The target is an alpha-isopropylmalate synthase regulatory domain-containing protein from Acrocarpospora phusangensis.

Target sequence: EYLGRNEGVGLVAIRAVSGGGAIPDFVAADIRLGDRVTRLEGSGNGPVSAFIDALATIGIEVSVLDYAEHAMSAGSDARAAAYVECRIGERVRWGVGIDTSALAASLQAVLSAVGRATAVLPVRTGASR

Starting binder: MSKSSESEEDAEDLREFKREAREAYPDLARQVGDDDLIFAIVYVLLVSYMYQKMLERRRERQQ

Predicted complex (target, then binder):
């Protein structure tokens, strides 16, 4: 692969299932960690919380401190921009994501903050729930 | 001519802004590609949100 390909963490694919009512949401995501794509799964009180749960399974602990979002243009196919303030370990970083899906934009923003807070960590193989 | 000179200076300022912002947020640069206007808008908003939160936290500590 190219020099500099180990540039952080990115979102490759996402599937989310709303739990409805008291049932938790579920997220399955493929994320890029350096030069590797890894599939993660998690659950929680919303798809962002479920995604954070999924990240914890590989040793990436994130807390969302604040968030904002807006449409990039008026229109039915407008892209959304999401801005998320995250604590990752001892660091606080804002991340940003842009996508036609507001959920995908939010998760990209979380990964943006993770990548900015620390080097992409090859999480421990064998990390389990 | 002075209009042309101002445009040239503005172009240089924009290039430096883009370079610095792309170094700070390479993930954003990857997501938007070469769309300089969208990059600038999103980056400015990002910095604005960061600033607002820093001010809110400063107020909380002074109370």
């Amino acid at each position: 692969e190219y020099l500099g390909r180990n540039e952080g963490v990115g979102l490759v694919a996402i599937r989310a299932v709303s739990g409805g009512g008291a049932i938790p949401d579920f997220v399955a995501a493929d994320i890029r960690l350096g030069d590797r794509v890894t599939r993660l799964e998690g659950s929680g009180n919303g798809p962002v919380s479920a995604f954070i749960d999924a990240l914890a399974t590989i040793g990436i602990e994130v807390s969302v401190l604040d968030y904002a979002e807006h449409a990039m243009s008026a229109g039915s196919d407008a892209r959304a921009a999401a801005y998320v303030e995250c604590r990752i370990g001892e660091r606080v970083r804002w991340g940003v994501g842009i996508d036609t899906s507001a959920l995908a934009a939010s998760l990209q923003a979380v990964l943006s903050a993770v990548g900015r807070a620390t080097a992409v960590l090859p999480v421990r193989t064998g990390a389990s729930r | 001519m002075s209009k042309s000179s101002e445009s040239e200076e503005d172009a240089e300022d924009l290039r430096e802004f883009k370079r610095e912002a792309r170094e700070a947020y390479p993930d954003l640069a990857r997501q938007v590609g070469d769309d300089d206007l969208i990059f600038a808008i999103v980056y400015v908003l990002l910095v604005s949100y960061m600033y607002q939160k820093m001010l809110e936290r400063r107020r909380e500590r002074q109370q």

Every structure and binding outcome here is a computer prediction, not a measurement.

## Trial 1: positions 38, 46 and 57

The binder's second helix receives Ile38→Ser + Leu46→Ile + Arg57→Trp. Ile38 rests on target Met72, Leu46 lies against target Tyr83 and Trp94, and Arg57 forms a salt bridge with target Glu85. Predicted affinity decreases, and the binder cannot be placed reliably. Lost hydrophobic contact and the missing charge pair could both contribute.

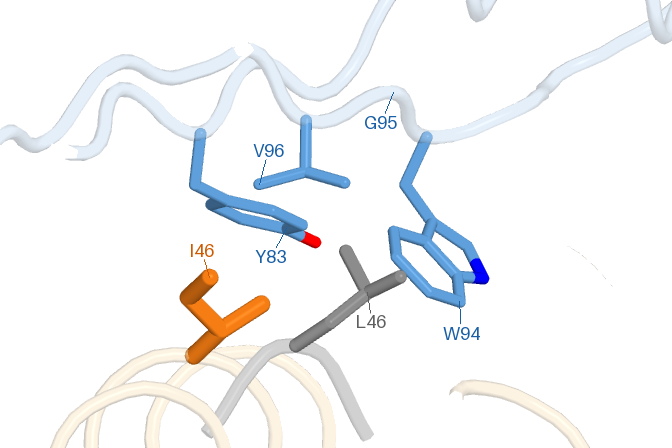
Leu46→Ile near target Tyr83, Trp94 and Val96, with the old side chain gray, the new one orange and target residues blue. In every panel, a dashed line is a polar contact in that particular model; only those that persist from model to model count as bonds in the text.

## Trial 2: positions 25, 42 and 53

Next comes Tyr25→Asp + Val42→Trp + Lys53→His. On the target, Tyr25 hydrogen-bonds to the Trp94 backbone and touches Arg116, Val42 sits among Met72, Tyr83 and Ile98, and Lys53 pairs with Asp66 beside Trp94. The variant scores far below the starting design, with no dependable binding geometry. Tryptophan may overfill the valine's space, and mostly neutral histidine is a poor substitute in a salt bridge.

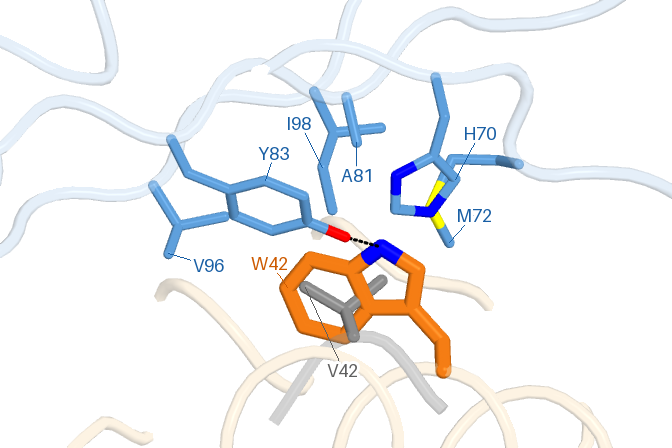
Val42→Trp among target Met72, Tyr83 and Ile98.

## Trial 3: positions 25, 28, 49 and 53

Tyr25→Gln + Leu28→Met + Tyr49→Ser + Lys53→Tyr revisits two of those positions. Of the others, Leu28 contacts target Val96 and Ile98, while Tyr49 covers target Ala68, Tyr83 and Trp94. The set is computed to be strongly unfavorable, and its placement is uncertain. Removing two aromatic contacts and a salt bridge together probably leaves too little grip.

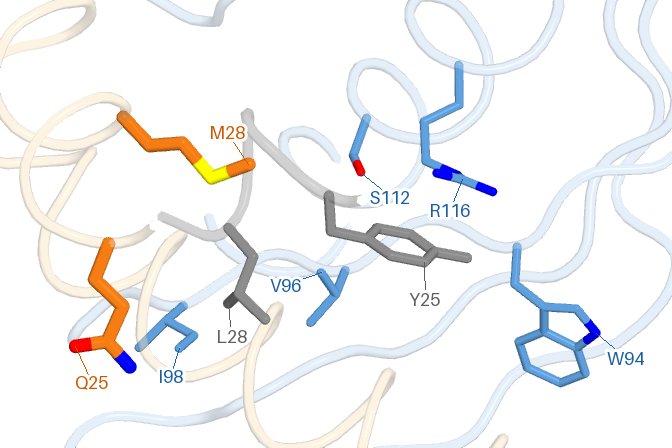
Tyr25→Gln and Leu28→Met overlaid on the earlier pose, near target Trp94, Val96, Ile98 and Arg116.

## Trial 4: positions 25, 49 and 53

Tyr25→His + Tyr49→Arg + Lys53→Ser replaces three binder residues that all touch target Trp94. These swaps are expected to reduce affinity. No trustworthy complex emerges, so it is unclear whether the arginine could take over the lysine's pairing with target Asp66.

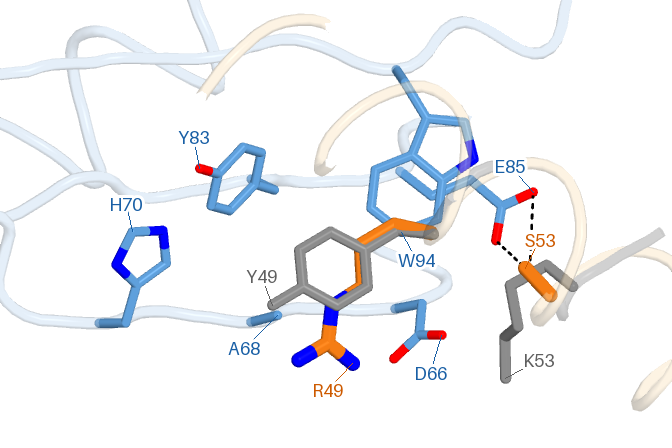
Tyr49→Arg and Lys53→Ser near target Asp66, Ala68 and Trp94.

## Trial 5: positions 25, 53 and 57

Tyr25→His + Lys53→Ser + Arg57→Asn alters the tyrosine on the target's Trp94 backbone and the partners of target Asp66 and Glu85. Predicted affinity decreases sharply, and the docking is unresolved. This acidic patch may need at least one positive partner, though the tyrosine swap could also be responsible.

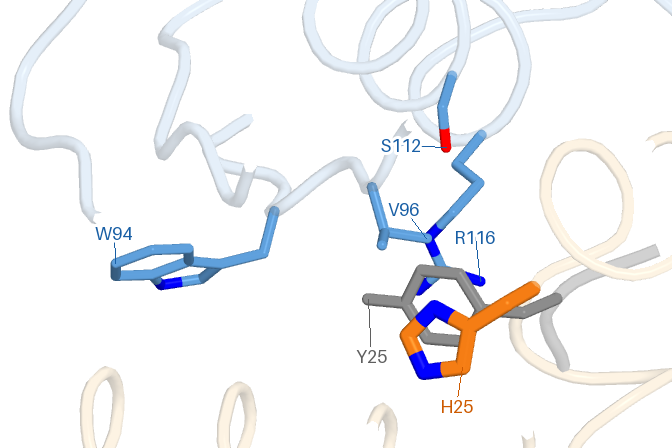
Tyr25→His superimposed on the earlier pose, beside target Trp94 and Arg116.

## Trial 6: positions 25, 31 and 50

In Tyr25→Gln + Gln31→Glu + Met50→Val, the tyrosine changes along with Gln31, which hydrogen-bonds to the backbone of target Val96 and Ile98, and Met50, which leans on target Trp94. The result scores below the running best, still the starting design, and has no settled orientation. Glutamate cannot donate a hydrogen bond as glutamine does, and valine has less reach than methionine; either may matter.

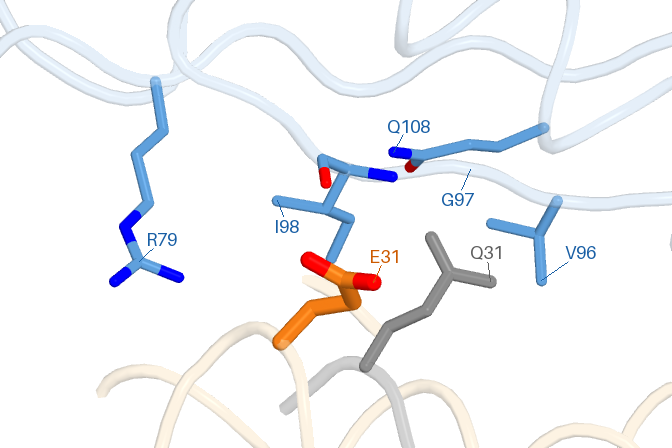
Gln31→Glu beside target Val96, Gly97 and Ile98.

## Trial 7: position 50

Met50→Phe changes just one binder residue, whose only partner is target Trp94. The swap is computed to be highly unfavorable, leaving the binding mode undefined. A rigid ring probably cannot fit where the flexible methionine does.

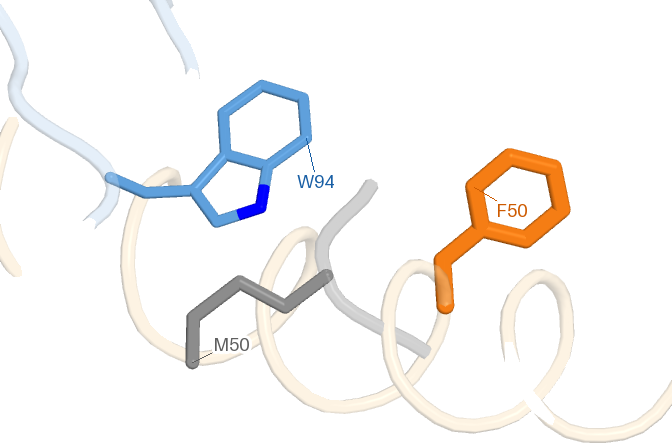
Met50→Phe laid onto the earlier pose, next to target Trp94.

## Trial 8: position 26

Pro26→Val replaces a residue in the binder's first helix that has no consistent contact with the target. Predicted affinity increases, and this becomes the running best.

Val26 stays off the interface too, but its neighbors rearrange. Binder Glu20 gains a hydrogen bond to the target's Trp94 backbone, Glu23 pairs with target Arg93, and Asp27 meets target Arg116. Meanwhile, the binder loses Ala24's hydrogen bond and Tyr25's packing with target Arg116, plus Leu28's contact with target Ile98. Proline interrupts helical hydrogen bonding, so removing it may let the helix settle differently.

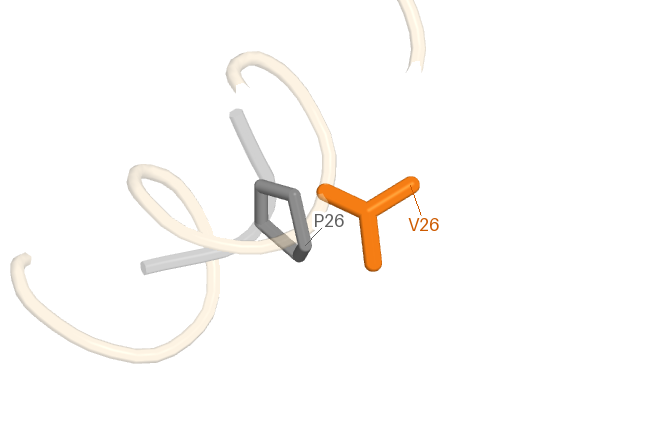
Pro26→Val, with no target residue close enough to draw.

## Trial 9: positions 20, 49 and 53

The binder now takes Glu20→Trp + Tyr49→Met + Lys53→His. On the target, Glu20 touches Arg93 and bonds to the Trp94 backbone, Tyr49 still covers Ala68, Tyr83 and Trp94, and Lys53 bridges Asp66 and Glu85. The combination is expected to reduce affinity greatly, and no credible arrangement is found. Giving up polar anchors on both helices is a plausible cause.

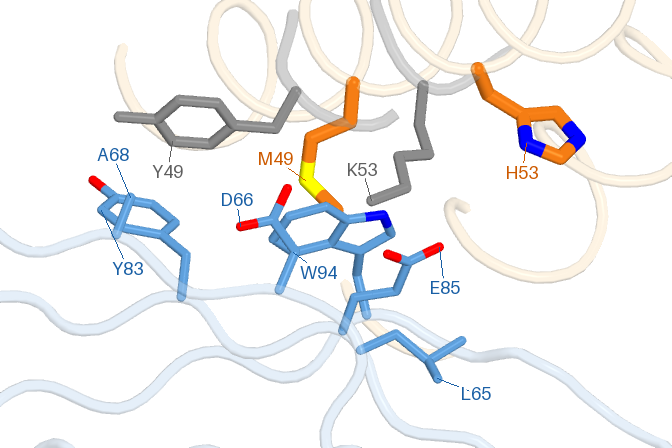
Lys53→His and Tyr49→Met overlaid on the earlier pose, near target Asp66, Tyr83, Glu85 and Trp94.

## Trial 10: position 24

Ala24→His enlarges a binder residue that only grazes target Arg116. It scores above the running best and is kept. The histidine lies against Arg116 and hydrogen-bonds both to it and to the target's Trp94 backbone. Filling this space apparently outweighs losing the links from binder Glu23 to target Arg93 and from binder Asp27 to target Ser112.

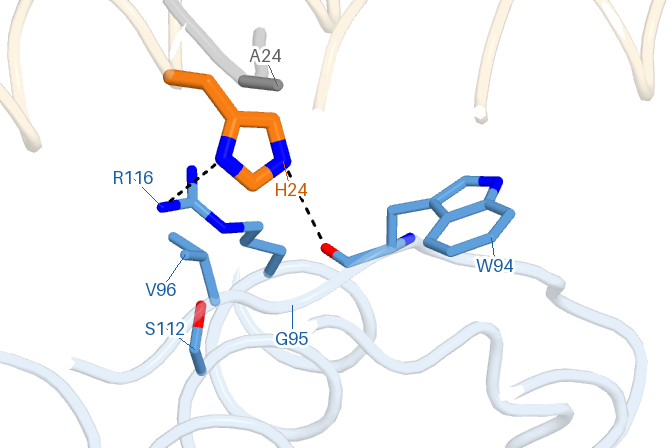
Ala24→His near target Trp94, Gly95 and Arg116.

## Trial 11: positions 27, 30, 41 and 45

The swaps are Asp27→Pro + Arg30→Leu + Ile41→Leu + Leu45→Tyr. On the target, Asp27 pairs with Arg116, Arg30 brushes Arg5, and Ile41 skims His70 and Tyr83, which Leu45 contacts more fully. Predicted affinity decreases steeply, with no convincing placement. Proline may distort the first helix, or tyrosine may crowd the target's rings.

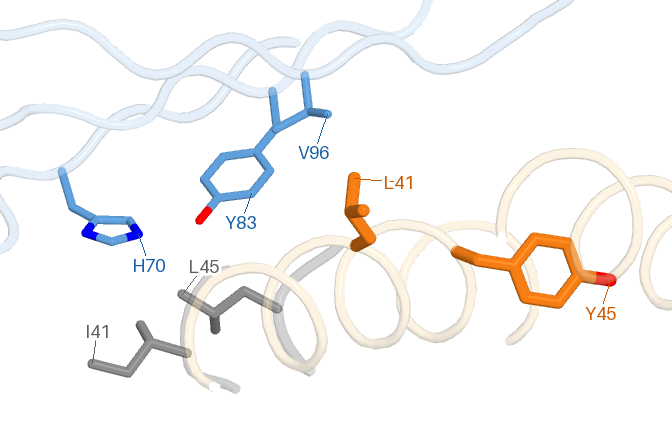
Leu45→Tyr and Ile41→Leu superimposed on the earlier pose, by target His70 and Tyr83.

## Trial 12: positions 20, 24 and 49

Glu20→Gln + His24→Leu + Tyr49→Arg surrounds target Trp94. Glu20 and His24 bond to its backbone, His24 also holds target Arg116, and Tyr49 spans target Ala68, Tyr83 and Trp94. The trio is computed to be favorable and carries forward.

On the target, Gln20 hydrogen-bonds to the Val92 and Trp94 backbones and to Arg116, Leu24 nestles against Trp94, Gly95 and Arg116, and Arg49 pairs with Asp66 while keeping Ala68 and Trp94. Binder Lys53 loses its bridge to target Glu85, while binder Glu23 replaces Asp27 as target Arg116's charged partner.

Glutamine's amide both donates and accepts hydrogen bonds, which likely suits an exposed strand edge, but no swap is isolated. Arg49 also appeared in trial 4, so its value may depend on its companions.

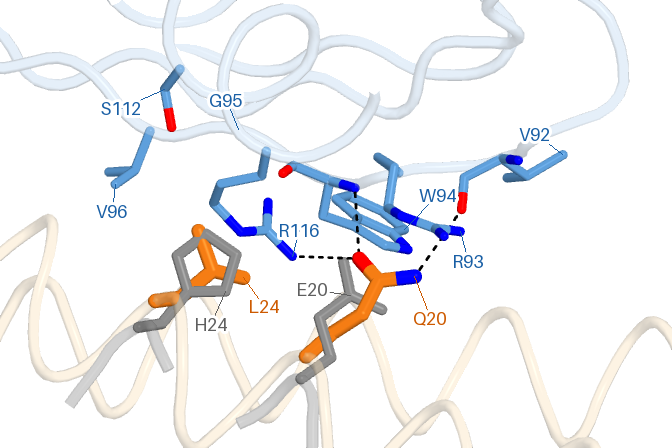
His24→Leu and Glu20→Gln along target Val92, Trp94, Gly95 and Arg116.

## Trial 13: positions 27, 37, 41 and 57

Asp27→Glu + Leu37→Ala + Ile41→Glu + Arg57→Tyr spans both helices. Asp27 hydrogen-bonds to target Ser112, Leu37 has no regular partner, Ile41 now touches target Met72, and Arg57 pairs with target Glu85. Together they are expected to enhance affinity, giving a new running best.

On the target, the longer Glu27 adds packing to its Ser112 bond, Glu41 retains Met72, and Tyr57 both hydrogen-bonds to Glu85 and lies against it. Ala37 remains clear, and binder Arg30 gains target Asn6. Closer packing may explain the gain, which belongs to the whole set.

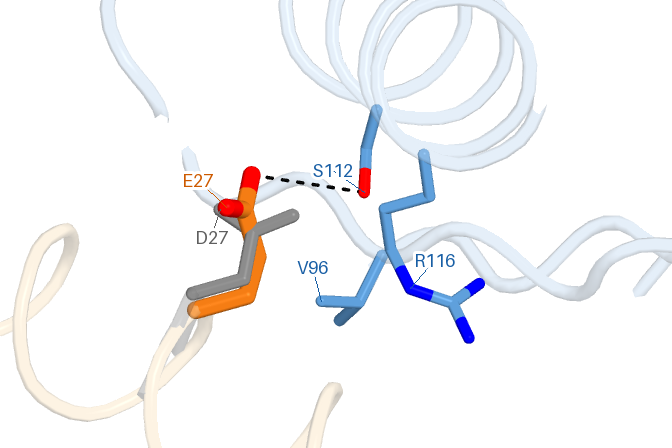
Asp27→Glu near target Ser112 and Arg116.

## Trial 14: positions 41, 42, 46 and 49

Glu41→Tyr + Val42→Tyr + Leu46→Tyr + Arg49→Trp lines the binder's second helix with rings. On the target, Glu41 touches Met72; Val42 fits among Met72, Ala81, Tyr83 and Ile98; Leu46 meets Tyr83 and Val96; and Arg49 pairs with Asp66. This variant scores well below the running best and cannot be positioned with any certainty. Crowding is a likely cause, consistent with Val42→Trp in trial 2.

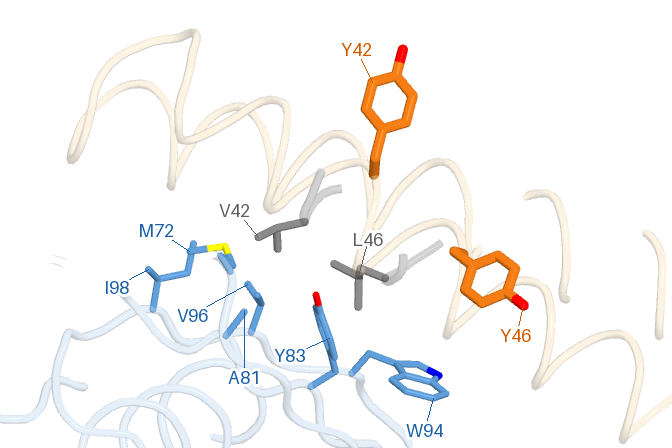
Val42→Tyr and Leu46→Tyr laid onto the earlier pose, near target Met72, Tyr83, Val96 and Ile98.

## Trial 15: positions 31, 57 and 62

Gln31→Leu + Tyr57→Ser + Gln62→Leu changes the binder's link to the target's Val96 and Ile98 backbone, its partner for target Glu85, and a residue off the interface. Predicted affinity decreases substantially. The binder shifts, none of the new residues holds a contact, and packing on target Asn6, Met72 and Ile98 is reduced. Leucine cannot reproduce the amide's hydrogen bonds, and serine is probably too short to reach Glu85.

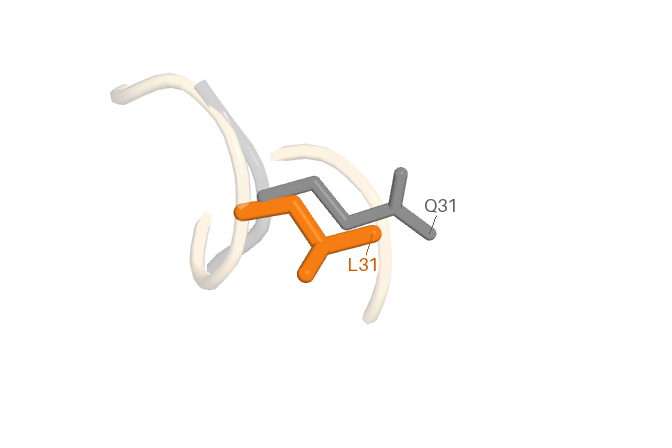
Gln31→Leu with the old binder overlaid on the new pose and no target residue close enough to draw.

## Trial 16: positions 39, 52 and 56

Phe39→Thr + Gln52→Arg + Glu56→Arg involves three binder residues without lasting target contacts. Predicted affinity is essentially unchanged, and the swaps are not kept. The new side chains also stay clear. Binder Arg30 trades target Asn6 for a salt bridge with target Glu7, and binder Lys53 regains target Glu85, without a net benefit.

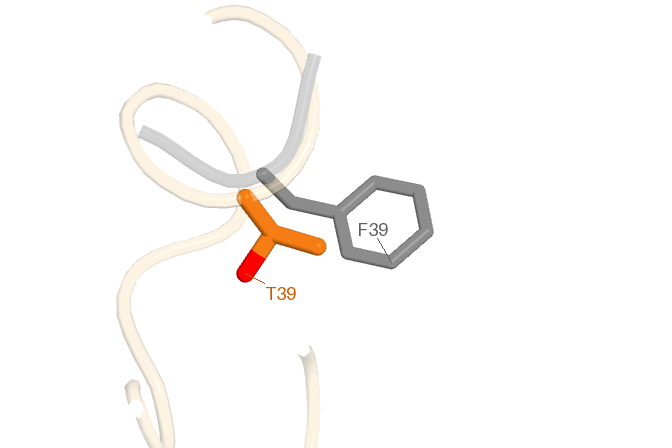
Phe39→Thr, with no target residue near enough to show.

## What the predictions favor

The best design comes from trial 13. It scores far above the start in predicted binding, and its interface is modelled with confidence. It carries Glu20→Gln + Ala24→Leu + Pro26→Val + Asp27→Glu + Leu37→Ala + Ile41→Glu + Tyr49→Arg + Arg57→Tyr.

Final binder: MSKSSESEEDAEDLREFKRQARELYVELARQVGDDDAIFAEVYVLLVSRMYQKMLEYRRERQQ

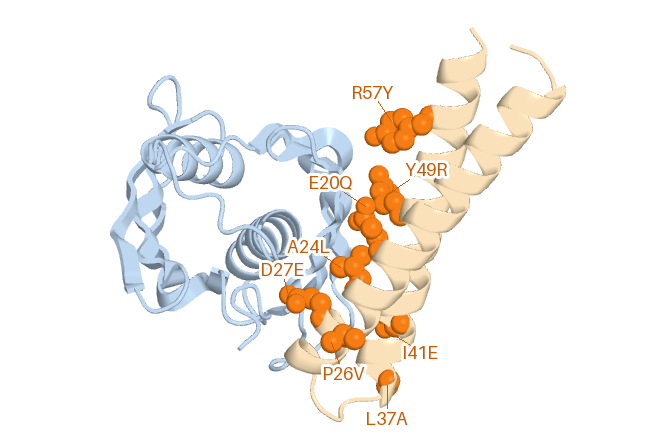
The final complex, with the target pale blue, the binder pale orange and side chains that differ from the start as orange spheres.

On the binder's first helix, the predictions favor amides at 20 and 31 that hydrogen-bond to the target's backbone between Val92 and Ile98. Between them, position 24 suits something larger than alanine, and Leu28 covers target Val96 and Ile98. Acidic binder residues at 16, 23 and 27 meet target Arg93, Arg116 and Ser112, respectively.

On the second helix, they favor aliphatic side chains at 38, 42, 45 and 46 over target His70, Met72, Tyr83 and Val96, with flexible Met50 on target Trp94. Binder Arg49 and Lys53 supply long, positive side chains by target Asp66, and Tyr57 supplies a hydrogen bond to target Glu85.

The predictions argue against proline at binder position 26 and phenylalanine at 50. More tentatively, since these swaps came only in groups, they disfavor rings at 42, 45 and 46, and replacing Gln31 or Lys53.